Designing a minibinder against cell division protein ZapA

The target is cell division protein ZapA from Campylobacterales.

Target sequence: MKKVTITVASKDYTITLEDAFAAHFSKDLEMVIGKKKGLDTKELLTAFVQKCYENYTQEHQMSAMVMNIESKLSKD

Starting binder: QSSFKFNIEVEPSGGSSDEDKDIATLISIFARAPAVLLSSKSSSAEKELAKLGKEFMKTFNKIEKRRAKKQ

Predicted complex (target, then binder):
Amino acid sequence: MKKVTITVASKDYTITLEDAFAAHFSKDLEMVIGKKKGLDTKELLTAFVQKCYENYTQEHQMSAMVMNIESKLSKD
Amino acid sequence: QSSFKFNIEVEPSGGSSDEDKDIATLISIFARAPAVLLSSKSSSAEKELAKLGKEFMKTFNKIEKRRAKKQ
Repeated sequence: MKKVTITVASKDYTITLEDAFAAHFSKDLEMVIGKKKGLDTKELLTAFVQKCYENYTQEHQMSAMVMNIESKLSKD
Repeated sequence: QSSFKFNIEVEPSGGSSDEDKDIATLISIFARAPAVLLSSKSSSAEKELAKLGKEFMKTFNKIEKRRAKKQ
């Protein structure tokens, strides 16, 4: 288990995660927080929605990418 | 073994109010979203994310309602 700290609404929270996931989550968290000292609850909502949206777009982008590659291969 | 769940625990520093506990719940749900994506097939991941979204919004609205009453 590894521990990651986040500041939300001016209070610190310790998140205890399995080792295999902690590195992935820390990277995602760094992208959300950037250079800020912490988040408000509305910023946390935005981050959650953005993660859900990334899953949606990844599924659609993968389908579009496959179709685009197939189109390029058949252009000749 | 129908699904893989990561153990995710969130603890506020020091003493905790009802809002602090609700925020900890929001953080745990936020952390579960990428865990679902890593551990689930795409068809079940979408359903699991929808469930997490409902739980997130329920708790988020509780926090906002409590904050509005303080004004």

All structures and outcomes here are computed, from predictions evaluated at the binding interface, and none is measured.

1. The first variant carries the binder mutations Leu49Glu, Phe56Lys and Arg67Tyr, all in helix 2. Originally, Leu49 touches target Cys52, Phe56 rests on target Leu44, Leu45 and Phe48, and Arg67 hydrogen-bonds to target Thr41. Predicted binding is greatly reduced, and no reliable pose emerges. Placing charges against a nonpolar surface is the likely cause.

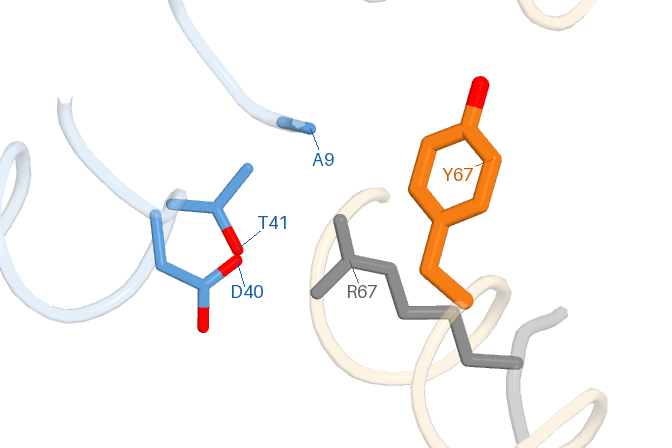
Arg67Tyr overlaid on the baseline pose near target Ala9, Asp40 and Thr41, with the old side chain gray, the new orange and target residues blue. Only one of the repeated predictions is pictured each time, with dashes for its possible hydrogen bonds; the text counts only contacts that most of the models share.

2. Pro12Ile changes a strand residue lying against target Tyr13, and Ala35Val a helix 1 residue against target Phe21. The pair is predicted to impair binding. Both contacts persist, while binder Ala33 loses target Phe48 and binder Leu26 gains target Leu44. The branched side chains may shift how helix 1 sits.

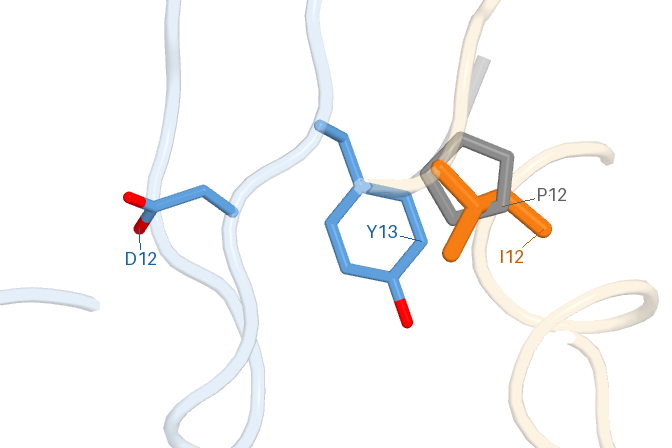
Pro12Ile beside target Asp12 and Tyr13, with the old binder overlaid on the new pose.

3. Ala31Gly, Phe60Trp and Glu64Arg come together. Ala31 contacts target Phe25; Phe60 covers target Thr41, Lys42 and Leu45; Glu64 grazes target Thr41 and Lys42. The result is a large predicted loss, with no dependable placement of the binder. Glycine may destabilize helix 1, tryptophan may crowd its site, and arginine may repel target Lys42.

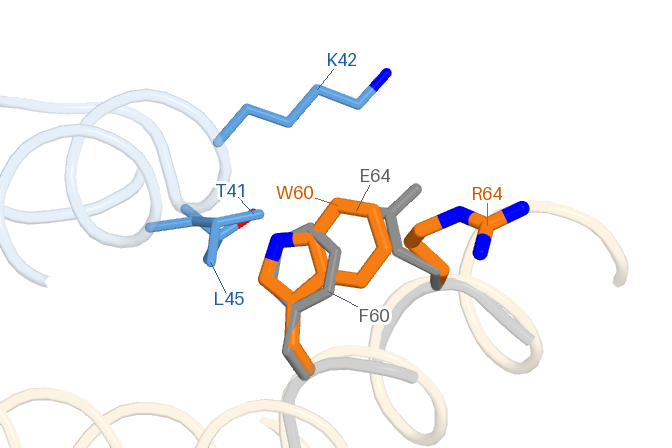
Phe60Trp and Glu64Arg overlaid on the baseline pose near target Thr41, Lys42 and Leu45.

4. Asn7Arg and Ile8Pro alter the loop before the strand, where Asn7 hydrogen-bonds to target Glu18 and Ile8 touches target Leu17. Predicted binding is essentially unchanged, so the baseline stays. Proline retains the contact, while arginine finds no stable partner, suggesting the hydrogen bond is dispensable.

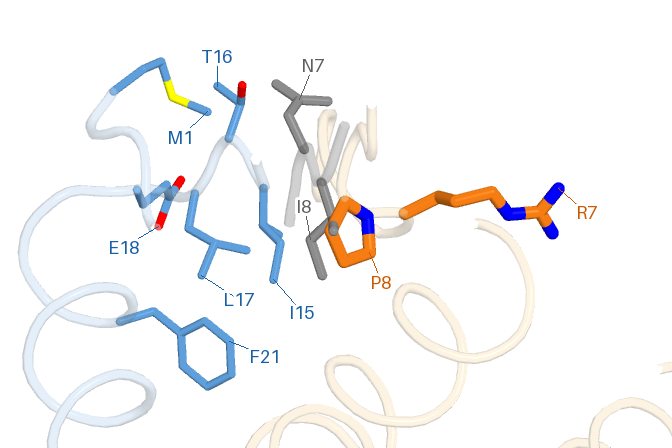
Asn7Arg and Ile8Pro near target Leu17 and Glu18.

5. Ser13Asn changes a loop residue hydrogen-bonded to target Asp12, and Pro34Ser a helix 1 residue against target Phe21 and Lys51. Predicted binding improves, making this the baseline. Asn13 keeps the backbone pairing, touches target Tyr13 and hydrogen-bonds to target Thr14. Ser34 contacts target Phe21 and Phe25 and hydrogen-bonds to target Asp28. The new bonds, or a helix relieved of proline, could explain the gain.

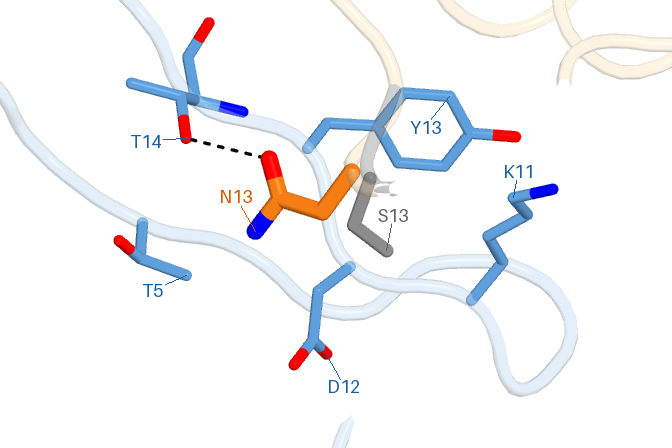
Ser13Asn beside target Asp12, Tyr13 and Thr14.

6. Next come Ala31Glu, facing target Phe25, and Phe56Tyr, facing target Leu44, Leu45 and Phe48. They are expected to reduce affinity sharply, and the binder's placement becomes uncertain. Both put polar groups into nonpolar sites, where shedding water is probably costly.

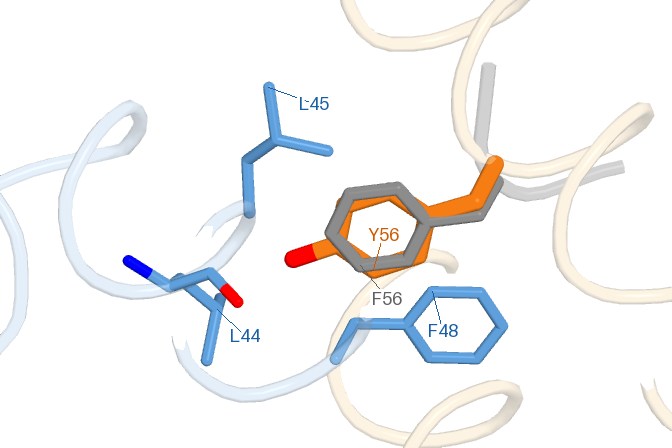
Phe56Tyr overlaid on the baseline pose near target Leu44, Leu45 and Phe48.

7. This variant combines Phe30Tyr, Leu37Val and Glu46Ser. Phe30 sits among target Phe25, Leu44, Ala47, Phe48 and Lys51; Leu37 touches target Lys51 and Asn55; Glu46 lies near target Glu59. A predicted gain carries all three forward. Tyr30 and Val37 let go of target Leu44 and Asn55, respectively, while Ser46 hydrogen-bonds to target Asn55 and Glu59. Trading charge repulsion for hydrogen bonds plausibly helps, though that mutation is not tested alone.

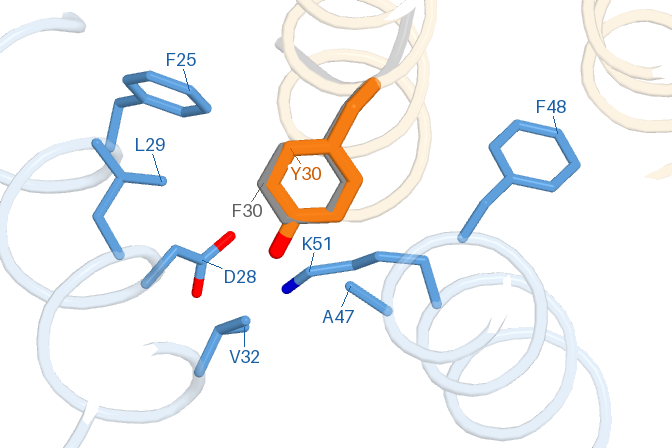
Phe30Tyr among target Phe25, Asp28, Phe48 and Lys51.

8. Asn13Asp, Ala35Met and Leu49Phe follow. Asn13 lies along target Asp12 to Thr14, Ala35 meets target Phe21, and Leu49 meets target Cys52 and Asn55. Expected affinity hardly moves, and none is kept. Met35 adds target Phe25 and Phe49 adds target Lys51, but Asp13 puts negative charge beside target Asp12. Extra packing may offset the repulsion.

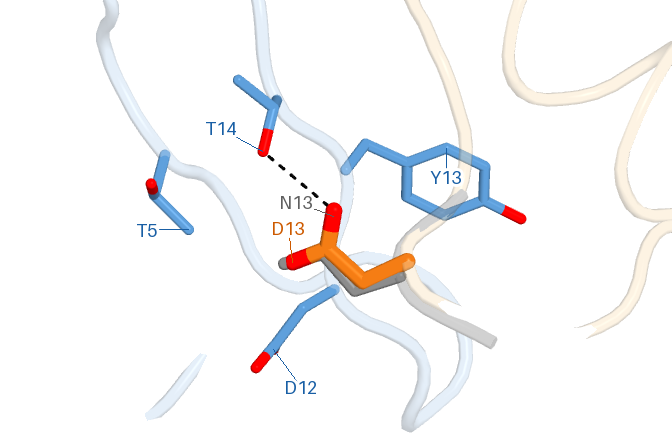
Asn13Asp beside target Asp12, Tyr13 and Thr14.

9. Ser42Arg and Ala45Leu replace residues that only brush target Glu59 and Asn55, respectively, while Phe60Leu replaces the ring over target Thr41, Lys42 and Leu45. The combination is predicted to be very damaging. Arg42 reaches target Met62 and binder Leu45 meets target Asn55, but Leu60 retains only target Leu45. Losing the ring's coverage probably outweighs the additions.

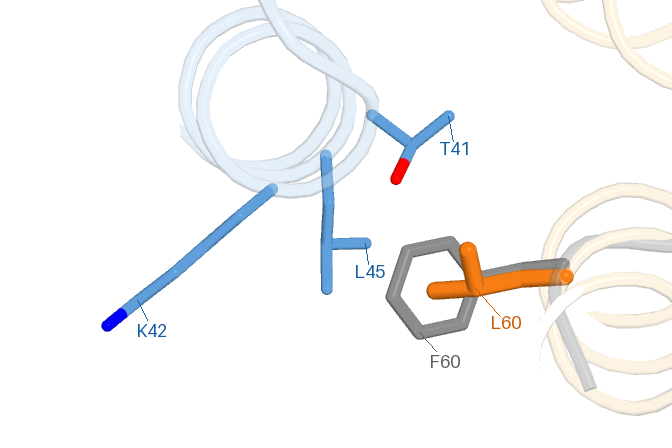
Phe60Leu near target Thr41, Lys42 and Leu45.

10. Glu11Gln changes a strand residue paired with target Thr14, and Ala24Gly a helix 1 residue against target Tyr13. Both are predicted to be tolerated together, without displacing the baseline. The pairing survives, as it uses backbone atoms. Gly24 scarcely reaches target Tyr13, but a new backbone hydrogen bond from binder Asp20 to that tyrosine may compensate.

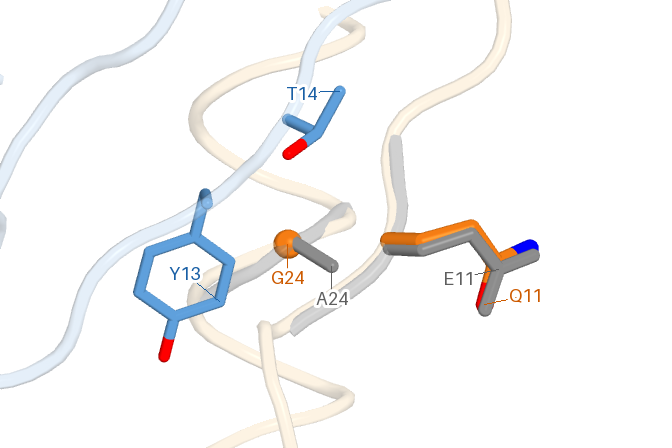
Glu11Gln and Ala24Gly near target Tyr13 and Thr14.

11. Glu9Ser alters a strand residue paired with target Thr16, and Leu49Ile the side chain against target Cys52 and Asn55. They are expected to enhance affinity and enter the baseline. Each keeps its partners, so direct contacts do not explain the gain. A subtle repacking may: binder Ser34 and Val37 gain target Lys51 and Asn55, respectively, and binder Leu26 trades target Thr41 for Leu44.

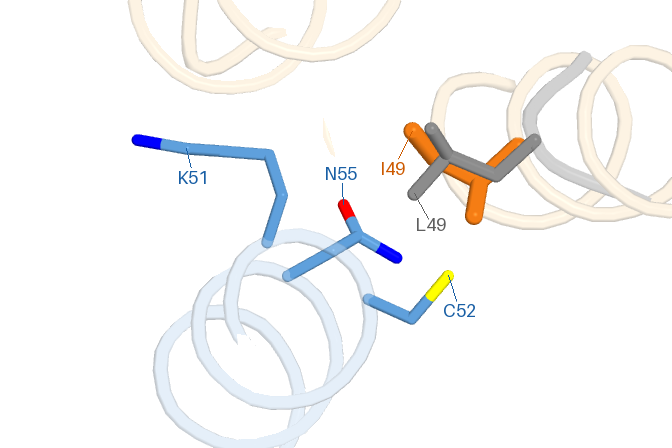
Leu49Ile near target Lys51, Cys52 and Asn55.

12. Helix 2 receives Ile49Val, Ile63Lys and Arg67Tyr. Ile49 contacts target Cys52 and Asn55, while Ile63 touches target Thr41 and Arg67 hydrogen-bonds to it. Predicted binding is reduced. Val49 and Lys63 keep their partners, but Tyr67 has no lasting contact and binder Leu26 leaves target Leu44. The missing hydrogen bond and looser packing may both contribute.

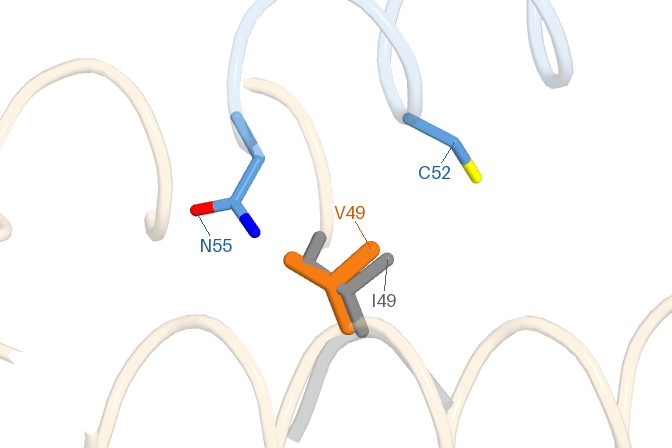
Ile49Val near target Cys52 and Asn55.

13. The mutations are Ser42Met, Ser46Ala and Met57Ile. Ser42 has no stable partner, Ser46 hydrogen-bonds to target Asn55 and Glu59, and Met57 grazes target Leu45. Predicted binding falls steeply. None of the replacements engages the target steadily, and binder Val37 loses its backbone hydrogen bond to target Gln58. This suggests that the polar patch matters.

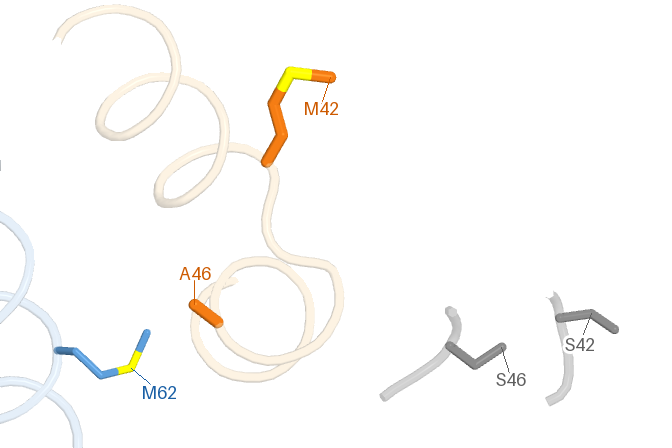
Ser46Ala and Ser42Met with target Met62, the old binder overlaid on the new pose.

14. Asn7Pro replaces a hydrogen-bonding partner of target Glu18, and Leu38Asn a helix 1 residue against target Phe21 and His24. With predicted binding about the same, neither is retained. Pro7 still touches the glutamate, and Asn38 keeps both neighbors while hydrogen-bonding to the histidine. The lost and gained bonds may balance.

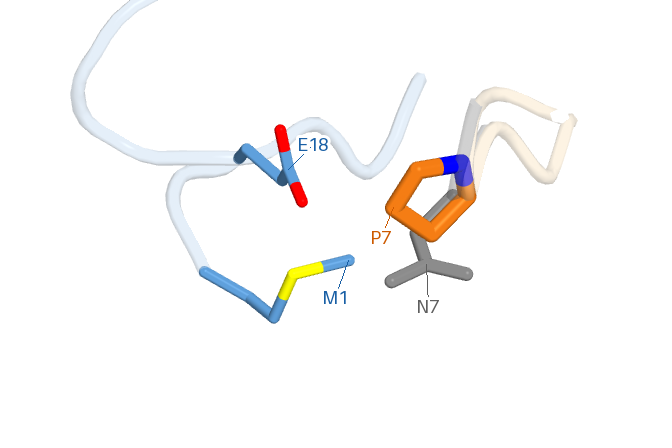
Asn7Pro near target Met1 and Glu18.

15. Asn7Pro, beside target Glu18, returns with Lys41Pro and Ser43Pro, which replace residues lacking steady contacts where the loop enters helix 2. The set is predicted to improve binding and becomes the baseline. Pro7 touches target Met1 and Glu18, Pro41 rests on target Gln58 and Met62, and Pro43 skims target Glu59. New packing and a stiffer backbone are plausible reasons.

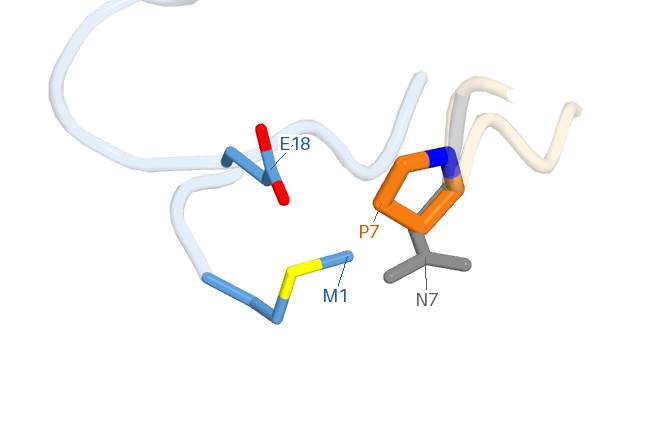
Asn7Pro alongside target Met1 and Glu18.

16. Gly15Pro, Leu38Asn and Gly53Ala are combined. The loop backbone at Gly15 hydrogen-bonds to target Lys11, Leu38 contacts target Phe21 and His24, and Gly53 brushes target Phe48. Expected affinity stays level, and the baseline stands. Pro15 preserves the bond, Ala53 settles against target Phe48, and Asn38 hydrogen-bonds to target His24 but leaves Phe21. These small changes may cancel.

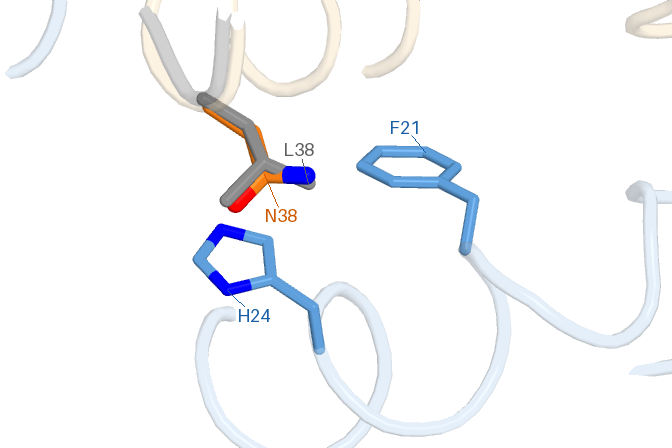
Leu38Asn near target Phe21 and His24.

17. Val10Gln, Ile23Leu and Ile29Trp span the strand and helix 1. Val10 contacts target Tyr13 and Ile15; Ile23, target Val8, Tyr13 and Thr41; and Ile29, target Phe48. The predicted loss is large. Gln10 disengages, Leu23 loses target Val8, Trp29 hardly reaches target Phe48, and binder Asn13 unpairs from target Asp12. Losing a hydrophobic anchor may loosen the strand, though the helix mutations could also contribute.

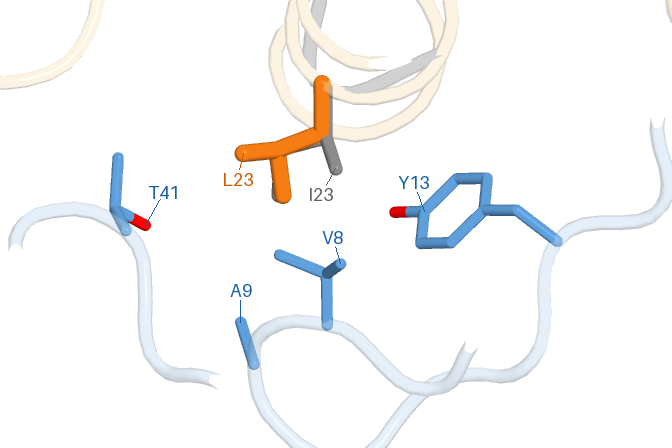
Ile23Leu among target Val8, Ala9, Tyr13 and Thr41.

The best design is variant 15, with a confidently modelled interface and predicted binding greatly improved over the start: QSSFKFPISVEPNGGSSDEDKDIATLISIYARASAVVLSSPSPSASKEIAKLGKEFMKTFNKIEKRRAKKQ

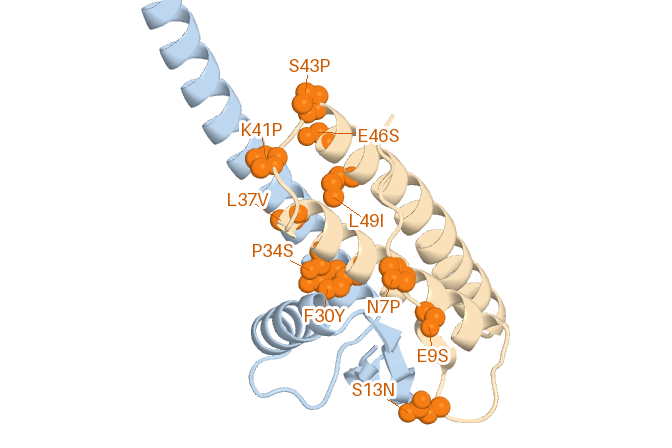
The final complex, with the target pale blue, the binder pale orange and side chains that differ from the start as orange spheres.

The predictions favor a binder whose backbone at positions 9, 11 and 13 pairs with target Thr16, Thr14 and Asp12. Nonpolar binder residues Val10, Ile23 and Ile27 cover the patch around target Tyr13, and binder Asp20 forms a salt bridge with target Lys11. Aromatic rings line the target's helices: tyrosine at binder position 30, finally also hydrogen-bonded to target Asp28, and phenylalanine at 56 and 60. The favored binder also has alanine at 31, isoleucine at 49, prolines at 7, 41 and 43, and hydrogen-bonding side chains at 13, 46 and 67.

The predictions argue against charged or polar replacements at binder positions 10, 31, 49 and 56, resizing Phe60, removing the Ser46 hydroxyl, and placing an acid beside target Glu59. Because every variant combines mutations, each single-position preference remains an inference.